# Side-chain substitutions in a minibinder against a cyclic nucleotide-binding domain

Covering an oily patch of protein is harder when polar groups run through it. This site, on a cyclic nucleotide-binding domain-containing protein from Chloroflexota, combines an alanine-rich helix with strands where hydrophobic side chains lie among arginines, threonines and a glutamate. A binder has to bury the nonpolar surface without stranding groups that need hydrogen bonds.

Target sequence: MATPQIIEALERCELFSTVDPRGIEEIARLCTVETCGAGDTVTHQGEFSRRVYLIAEGQVAIVRSVNLGGREATMTIEILGRGRGFGCASILCDPCSVTASAVCQKPTTLVSLEGADLRDIMEAHPAMGFKVMERLAQILVNRLRAAYGAMDTFR

Starting binder, 75 residues: PPSTEDKALRIPSRHDENLPEIDDDDDEDPHARFARNMQLLSEAVLEELEDDDDDDARELLIEIFIDYALTSIFI

Predicted structure:
């Protein structure tokens, strides 16, 4: 049986927001629960990951470092709270190169699962799989459109 | 200012000012919120560039923002 904490994290997540309770239970069986302290790095930029992470409680900063002409600059891309997730590219890539580090800002509880396992269950349940992939595609389209809009500021 | 060489780009968001947990219980479209936040960031970056009237610095900050925007898509 999946714990209530895992179920709640899945139910709050946009990616799974159209999945019915039976589908949520199936996905929950793939999940594990982890904790991290302030300053702990969950995924490291430049390394590979196979997992999707959901924040059940706490706060995670997505941080990117770049080298610009021999100088290192660090950017906080976004700070994610309860109900948010990161690492969704692992559903499509196995493994995926991590483009930004995920650093816990305070004591944080994460619910995570392997992207490949999620992919397998979606293939076994095509109606649910379509709903999940449709939401993922919509999230990506929305973010891409926002990026194009923001880049127009510099024209 | 010459301080931009090793410093993180400051993002005009509620996160780095010791904000508490994020609460998303309003009925605002989360995608519209994402887009607005990214636009506000690009405008803050542009304001910094316009204060500096240096074409090389302008190009560099634009490249930083593009890297940010691309990274934001796949988090």
């Amino acid at each position: 049986m999946a714990t209530p904490q895992i179920i709640e994290a899945l139910e709050r997540c946009e990616l799974f927001s159209t999945v019915d309770p039976r589908g949520i239970e199936e996905i929950a069986r793939l999940c594990t629960v982890e904790t991290c302290g302030a300053g702990d790095t969950v995924t490291h930029q430049g390394e590979f990951s196979r997992r999707v992470y959901l924040i059940a409680e706490g706060q995670v900063a997505i941080v990117r470092s770049v080298n610009l002409g021999g100088r290192e600059a660090t950017m906080t891309i976004e700070i994610l709270g309860r109900g948010r997730g990161f690492g969704c590219a692992s559903i499509l890539c196995d493994p995926c190169s991590v483009t930004a580090s995920a650093v816990c800002q305070k004591p944080t509880t994460l619910v995570s699962l392997e992207g490949a396992d999620l992919r397998d269950i979606m293939e076994a349940h095509p109606a649910m799989g379509f709903k999940v992939m449709e939401r993922l595609a919509q999230i990506l389209v929305n973010r891409l459109r926002a990026a194009y809009g923001a880049m127009d500021t510099f024209r | 200012p010459p301080s931009t060489e090793d410093k993180a780009l400051r993002i005009p968001s509620r996160h780095d000012e010791n904000l508490p947990e994020i609460d998303d219980d309003d009925d605002e479209d989360p995608h519209a919120r994402f887009a607005r936040n990214m636009q506000l960031l690009s405008e803050a970056v542009l304001e910094e560039l316009e204060d500096d009237d240096d074409d090389d610095a302008r190009e560099l900050l634009i490249e930083i923002f593009i890297d940010y925007a691309l990274t934001s898509i796949f988090i």

All structures and binding changes here were predicted by a computational model, not measured. Each candidate was built from the best design so far and compared with it.

## P12L and F65Y

With P12L in helix 1 and F65Y in helix 3, predicted affinity was far higher. The binder's Pro12 had made no stable contact, whereas leucine reached the target's Met75. Tyr65 kept phenylalanine's contacts with target Ala150, Met151 and Phe154 and added a hydrogen bond to the Ala147 backbone. Replacing a helix-disrupting proline and adding a well-placed hydroxyl could each have helped, but neither was tested alone. Both substitutions were kept.

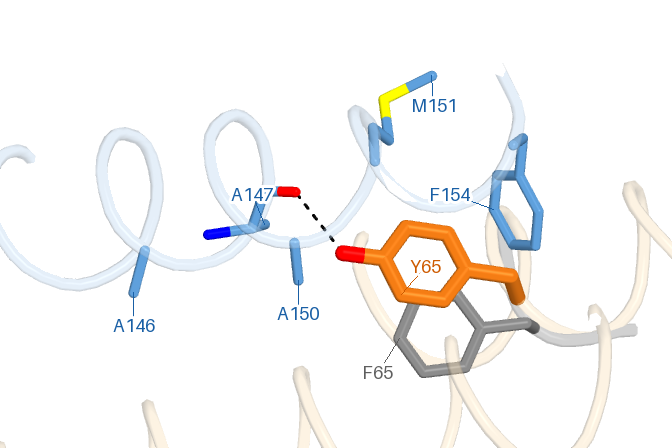
F65Y beside target Ala147, Ala150, Met151 and Phe154, with the old side chain gray, the new one orange and target residues blue. In every panel, a dashed line is a polar contact in that particular model; the text goes by what most predictions agree on, which may be fewer bonds.

## D16L and I75N

Combining D16L in helix 1 with I75N at the binder's C-terminus left the modelled interaction about the same. Leucine rested against target Thr76, which aspartate had only grazed. Asn75 still touched the target's Ile62 but lost isoleucine's contacts with Ile77 and Phe86 and its backbone hydrogen bonding with Gly87. A gain may have offset a loss. Neither was kept.

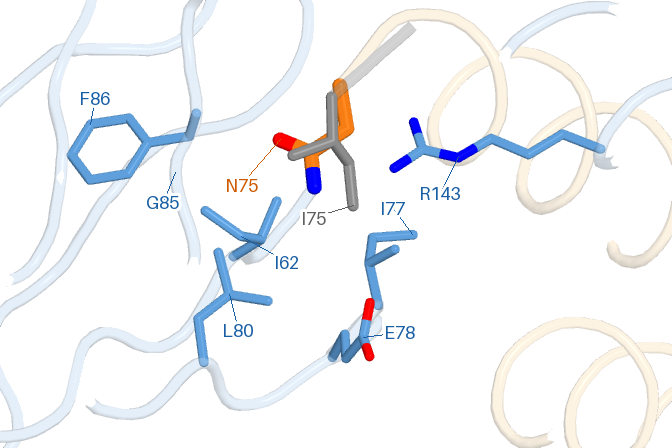
I75N among target Ile62, Ile77, Glu78 and Phe86.

## P20F

On its own, P20F in helix 1 made no real difference to predicted affinity and was set aside. The ring reached target Ile79 and Gln105, where proline had no lasting partner. Meanwhile the binder's Ile75 slipped off target Ile77 and Phe86, which may have cancelled any benefit.

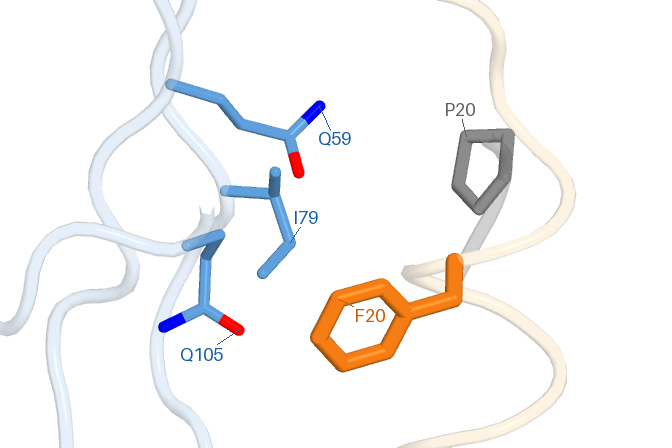
P20F near target Gln59, Ile79 and Gln105.

## Q39R and D67H

The candidate with Q39R in helix 2 and D67H in helix 3 was less likely to bind, by the model, and was discarded. The binder's Gln39 had hydrogen-bonded to target Thr153, while arginine merely brushed Ala150. His67 touched target Val66 and Met75 but lacked aspartate's negative charge and its salt bridge to Arg64. Either broken pairing could have been responsible.

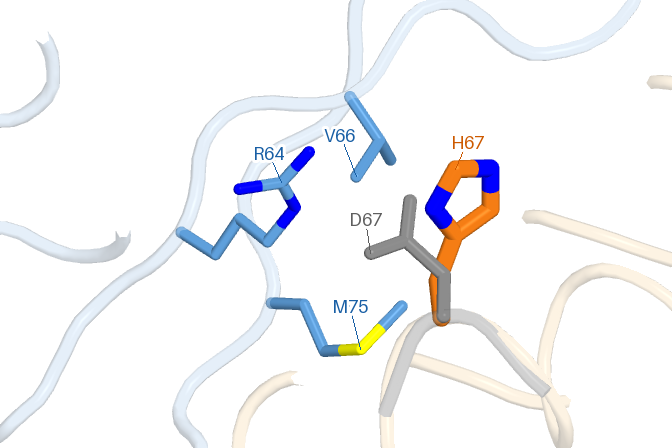
D67H beside target Arg64, Val66 and Met75.

## L12Y and I73E

The modelled interaction got weaker with L12Y in helix 1 and I73E in helix 3, so both were dropped. Tyrosine extended leucine's contact with target Met75 to Val66, Leu68 and Ala73. The binder's Ile73 had lain against target Arg143 and Leu144, but glutamate moved away to hydrogen-bond with Gly87, Cys88 and Thr99. Those bonds may not have repaid the loss of hydrophobic contact and the cost of taking a charge out of water.

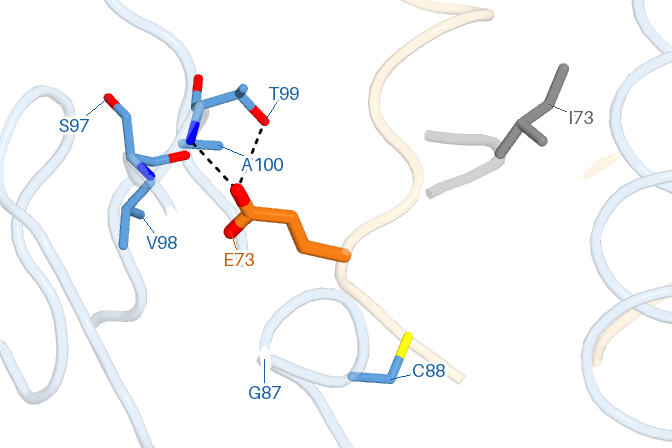
I73E near target Gly87, Cys88, Val98 and Thr99, with the old binder superimposed on the new pose.

## E5R and I64L

Predicted affinity hardly moved with E5R in helix 1 and I64L in helix 3. Arginine lay along target Leu68 and hydrogen-bonded to the Gly69 backbone, both of which glutamate had only skimmed. At binder position 64, leucine traded target Leu68 for Met75, one hydrophobic neighbor for another. Neither substitution went forward.

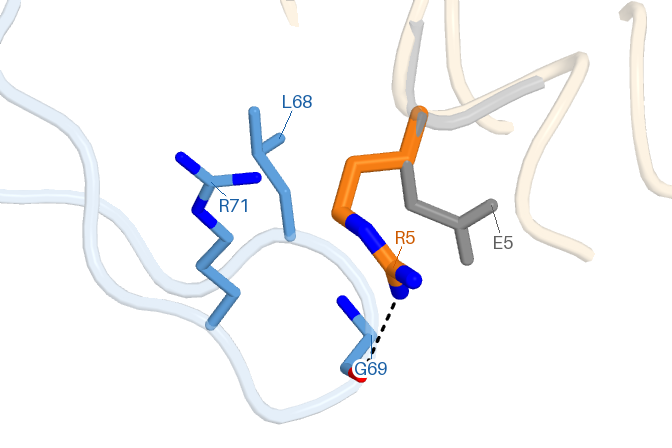
E5R beside target Leu68, Gly69 and Arg71.

## E5R and A8E

Pairing E5R with A8E, also in helix 1, was expected to reduce affinity. This time the binder's Arg5 sat close to target Arg71, bringing positive charges together. Glu8 kept alanine's contact with target Leu68 but put a carboxylate against a nonpolar side chain. Since E5R had been tolerated with I64L, A8E or the combination seemed the likelier cause. The pair was discarded.

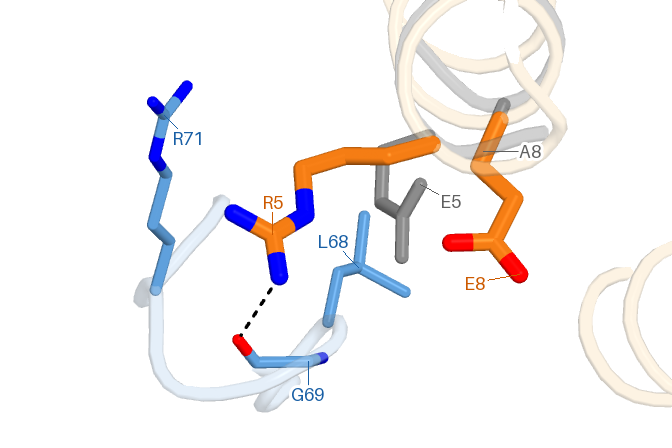
E5R and A8E near target Leu68, Gly69 and Arg71.

## L12F and M38E

L12F in helix 1 and M38E in helix 2 left the binder about as likely to bind, by the model, and were not retained. Like tyrosine before it, phenylalanine spread beyond target Met75 to Val66, Leu68 and Ala73. Glu38 touched target Ala147 as methionine had. The wider hydrophobic contact either added little or was offset by the new charge.

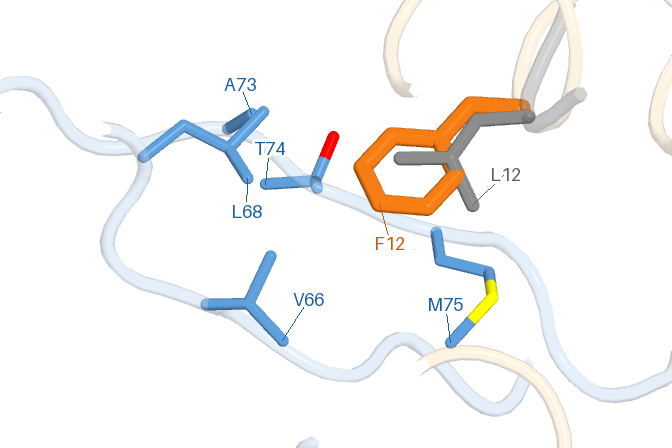
L12F against target Val66, Leu68, Ala73 and Met75.

## P20F and H31M

When P20F was joined by H31M in helix 2, predicted affinity was higher. Phe20 again reached target Ile79, which proline had not. The binder's His31 had hydrogen-bonded to target Glu14 and touched Ile139; methionine instead lay against Asn142 and Arg143, where its flexible chain could plausibly cover their carbon atoms. P20F alone had been neutral, which pointed to H31M, possibly with help from the ring. This became the best design so far.

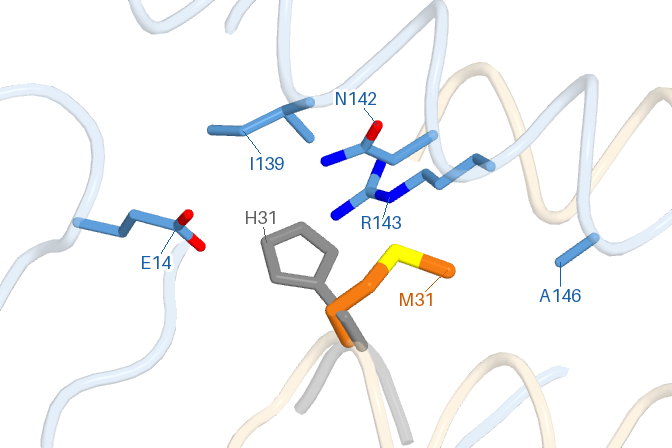
H31M among target Glu14, Ile139, Asn142 and Arg143.

## L19W and I75N

L19W in helix 1, together with the C-terminal I75N, weakened the modelled interaction. Leucine had touched target Thr76, whereas tryptophan stretched from Thr76 to Ile79 and hydrogen-bonded to the Thr76 backbone. The binder's Asn75 gained a hydrogen bond to target Glu78 but again gave up Ile77, Phe86 and Gly87. I75N had been neutral alongside D16L, so the loss could not be assigned to it alone. Neither was kept.

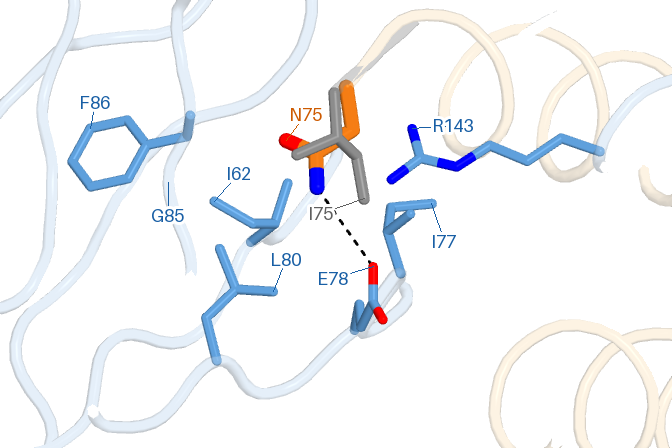
I75N near target Ile62, Ile77, Glu78 and Phe86.

## D16L and F20S

Two helix 1 substitutions, D16L and F20S, lowered predicted affinity and were dropped. By now the binder's Asp16 was hydrogen-bonding to target Thr76, which a leucine side chain cannot do; Leu16 touched Met75 instead. Serine scarcely reached target Ile79, which Phe20 had covered. Losing the polar link, the hydrophobic cover or both may have mattered.

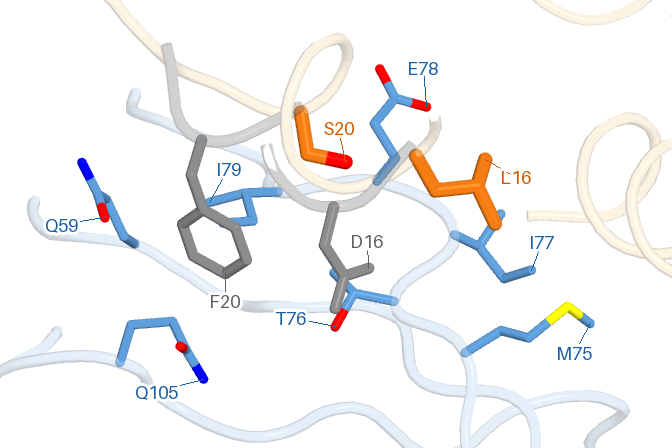
D16L and F20S alongside target Met75, Thr76 and Ile79.

## L19Q and Y68P

With L19Q in helix 1 and Y68P in helix 3, the binder was far less likely to bind, by the model, and the candidate was discarded. Neither new residue could be placed reliably. The binder's Leu19 had touched target Thr76, while Tyr68 had lain against Met75 and Ile77 and hydrogen-bonded to the Ile77 backbone. Proline removes both ring and hydroxyl and can distort a helix, making it the more obvious suspect, though it was not tested alone.

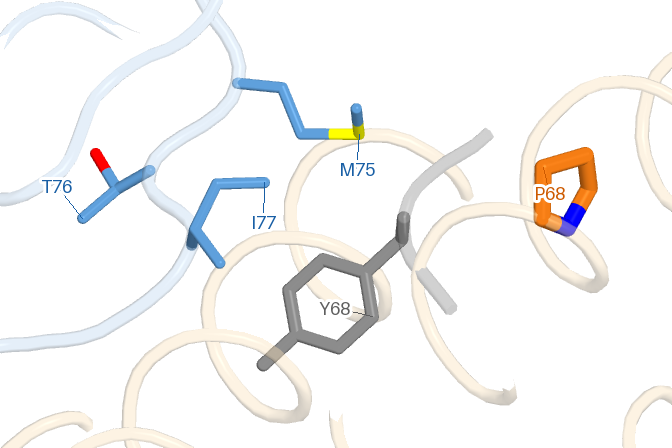
Y68P near target Met75, Thr76 and Ile77, with the variant superimposed on the earlier design's pose.

## L46W and Y65I

The modelled interaction got weaker after L46W in helix 2 and Y65I in helix 3. Tryptophan kept leucine's contact with target Phe154 but lost Thr153. Ile65 still touched target Met151 and Phe154, yet lost Ala150 and tyrosine's hydrogen bonds to the Ala147 and Met151 backbones. Hydrophobic bulk alone apparently could not replace that fit, and both substitutions were left behind.

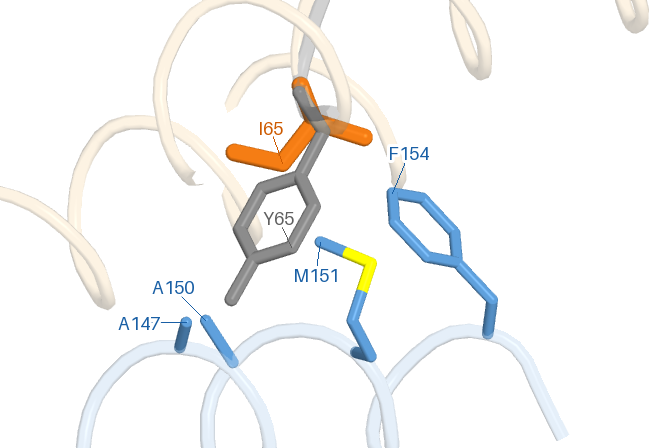
Y65I beside target Ala147, Ala150, Met151 and Phe154.

## D16Q

The single helix 1 substitution D16Q was expected to enhance affinity. Glutamine preserved aspartate's hydrogen bond to target Thr76 and also rested against that residue. The binder's Asp23 and Asn37 gained hydrogen bonds to target Gln59 and Glu78, respectively, although binder Thr71 lost its bond to Arg64. A longer, uncharged side chain probably offered polar pairing and close contact together. D16Q was carried forward.

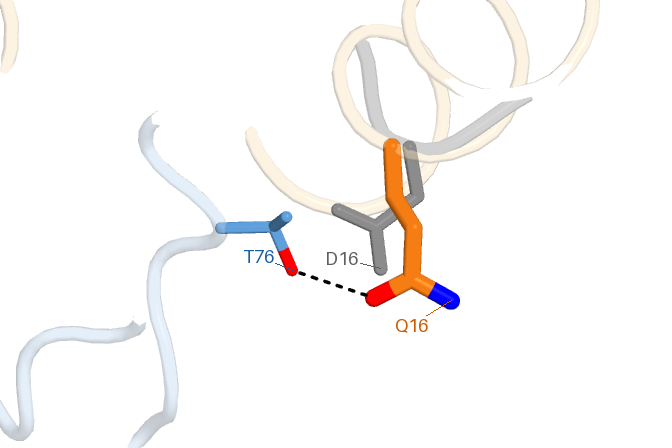
D16Q next to target Thr76.

## F34E and V45L

Predicted affinity was lower with F34E and V45L, both in helix 2. The binder's Phe34 had covered target Arg143 and Ala146. Glutamate formed salt bridges with target Arg84 and Arg143, but lost the ring's cover and approached the negatively charged Glu78. Leu45 touched target Phe154 as valine had, so F34E seemed the likelier cause. Neither was retained.

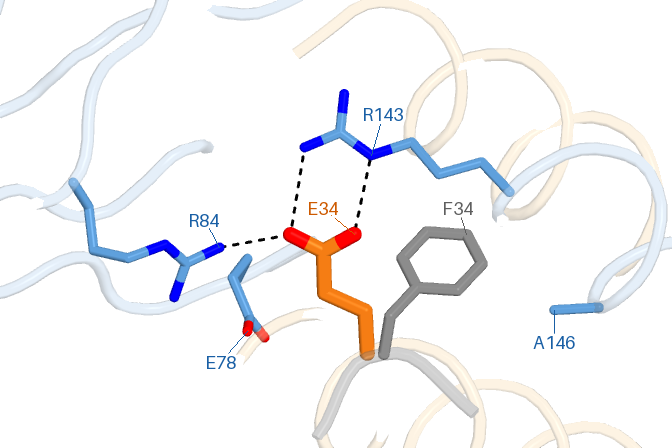
F34E among target Glu78, Arg84, Arg143 and Ala146.

## L19T and M38D

L19T in helix 1 and M38D in helix 2 were expected to reduce affinity, and were dropped. Threonine kept leucine's contacts with target Thr76 and Glu78 and added Ile79. Aspartate lost methionine's hold on target Ala147 and only grazed Ala146. Glutamate had reached Ala147 in a neutral candidate, so short length may have mattered more than charge at binder position 38.

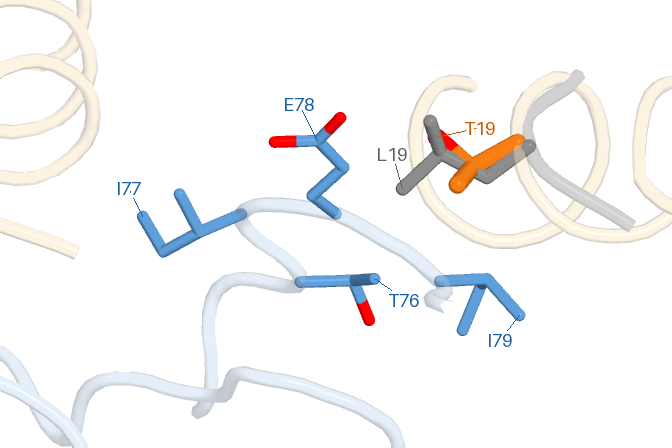
L19T beside target Thr76, Glu78 and Ile79.

## N37P and V45A

N37P and V45A, both in helix 2, made the modelled interaction much weaker. Proline still touched target Glu78 but lost asparagine's hydrogen bond to it, and may have strained the helix. Alanine hardly reached target Phe154, which valine had helped to bury. Their separate contributions were unknown, and both were discarded.

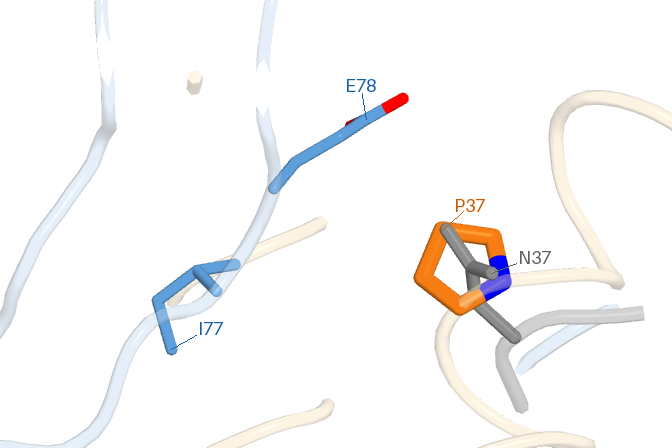
N37P near target Ile77 and Glu78.

## M38I and S42G

By the model, the helix 2 pair M38I and S42G left the binder less likely to bind. Isoleucine kept methionine's contact with target Ala147 and added Ala150. The binder's Ser42 had fitted against target Ala150, Thr153 and Phe154, hydrogen-bonding to the Ala150 backbone; glycine kept only a faint touch on Phe154. The extra contact at position 38 apparently did not compensate, and neither was kept.

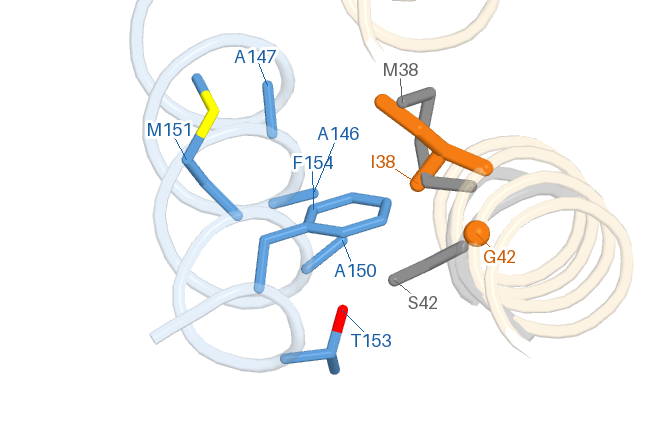
M38I and S42G facing target Ala147, Ala150, Thr153 and Phe154.

## S42G

S42G alone in helix 2 also lowered predicted affinity and was dropped, showing that it did not need M38I to do so. Serine's hydrogen bond to target Ala150 and most of its close contact disappeared again, as did the bond between binder Gln39 and target Thr153. Glycine probably left a gap and may have loosened the helix.

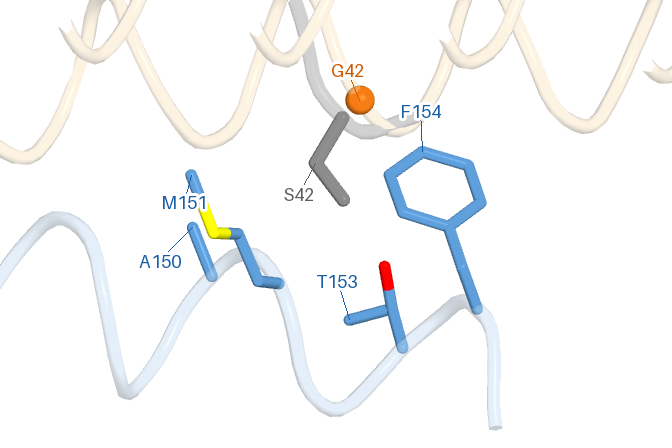
S42G near target Ala150, Thr153 and Phe154.

## The final design

The best design overall carried P12L, D16Q, P20F, H31M and F65Y. Its predicted affinity was far higher than that of the starting binder, and its interface was modelled with confidence.

Final sequence: PPSTEDKALRILSRHQENLFEIDDDDDEDPMARFARNMQLLSEAVLEELEDDDDDDARELLIEIYIDYALTSIFI

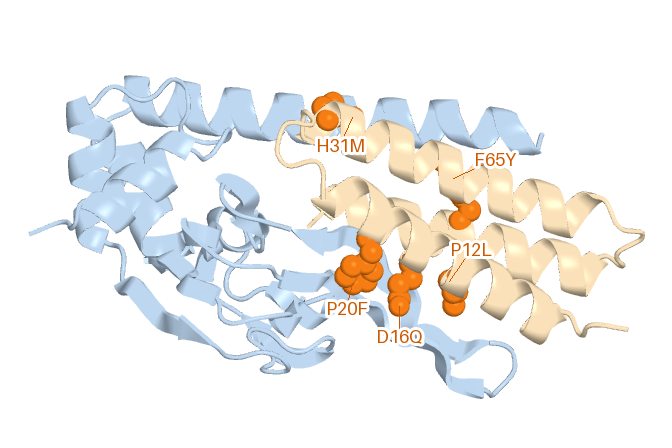
The whole final complex, with the target pale blue, the binder pale orange and side chains that differ from the start shown as orange spheres.

## What this target wants

Against the target's helix, the predictions favored hydrophobic cover with precisely placed hydroxyls. The binder's Met31, Phe34 and Ile73 surrounded target Arg143, while binder Val45, Leu46 and Leu49 enclosed Phe154. Binder Ser42 and Tyr65 combined a close fit with hydrogen bonds to the target backbone.

Along the strands, the predictions favored hydrophobic side chains at binder positions 12 and 20, and an uncharged hydrogen-bonding glutamine at 16 for target Thr76. They also supported keeping binder Asp67 opposite target Arg64, and binder Tyr68 and Ile75 against target Ile77. Much of this evidence came from paired substitutions, with D16Q and S42G giving the clearest tests.

The modelled results argued against prolines at binder positions 37 and 68, shrinking the side chains at 42 and 45, and putting glutamate in place of the hydrophobic residues at 34 and 73. Larger side chains and extra contacts often brought no predicted gain, so a new contact was best judged against the one it displaced.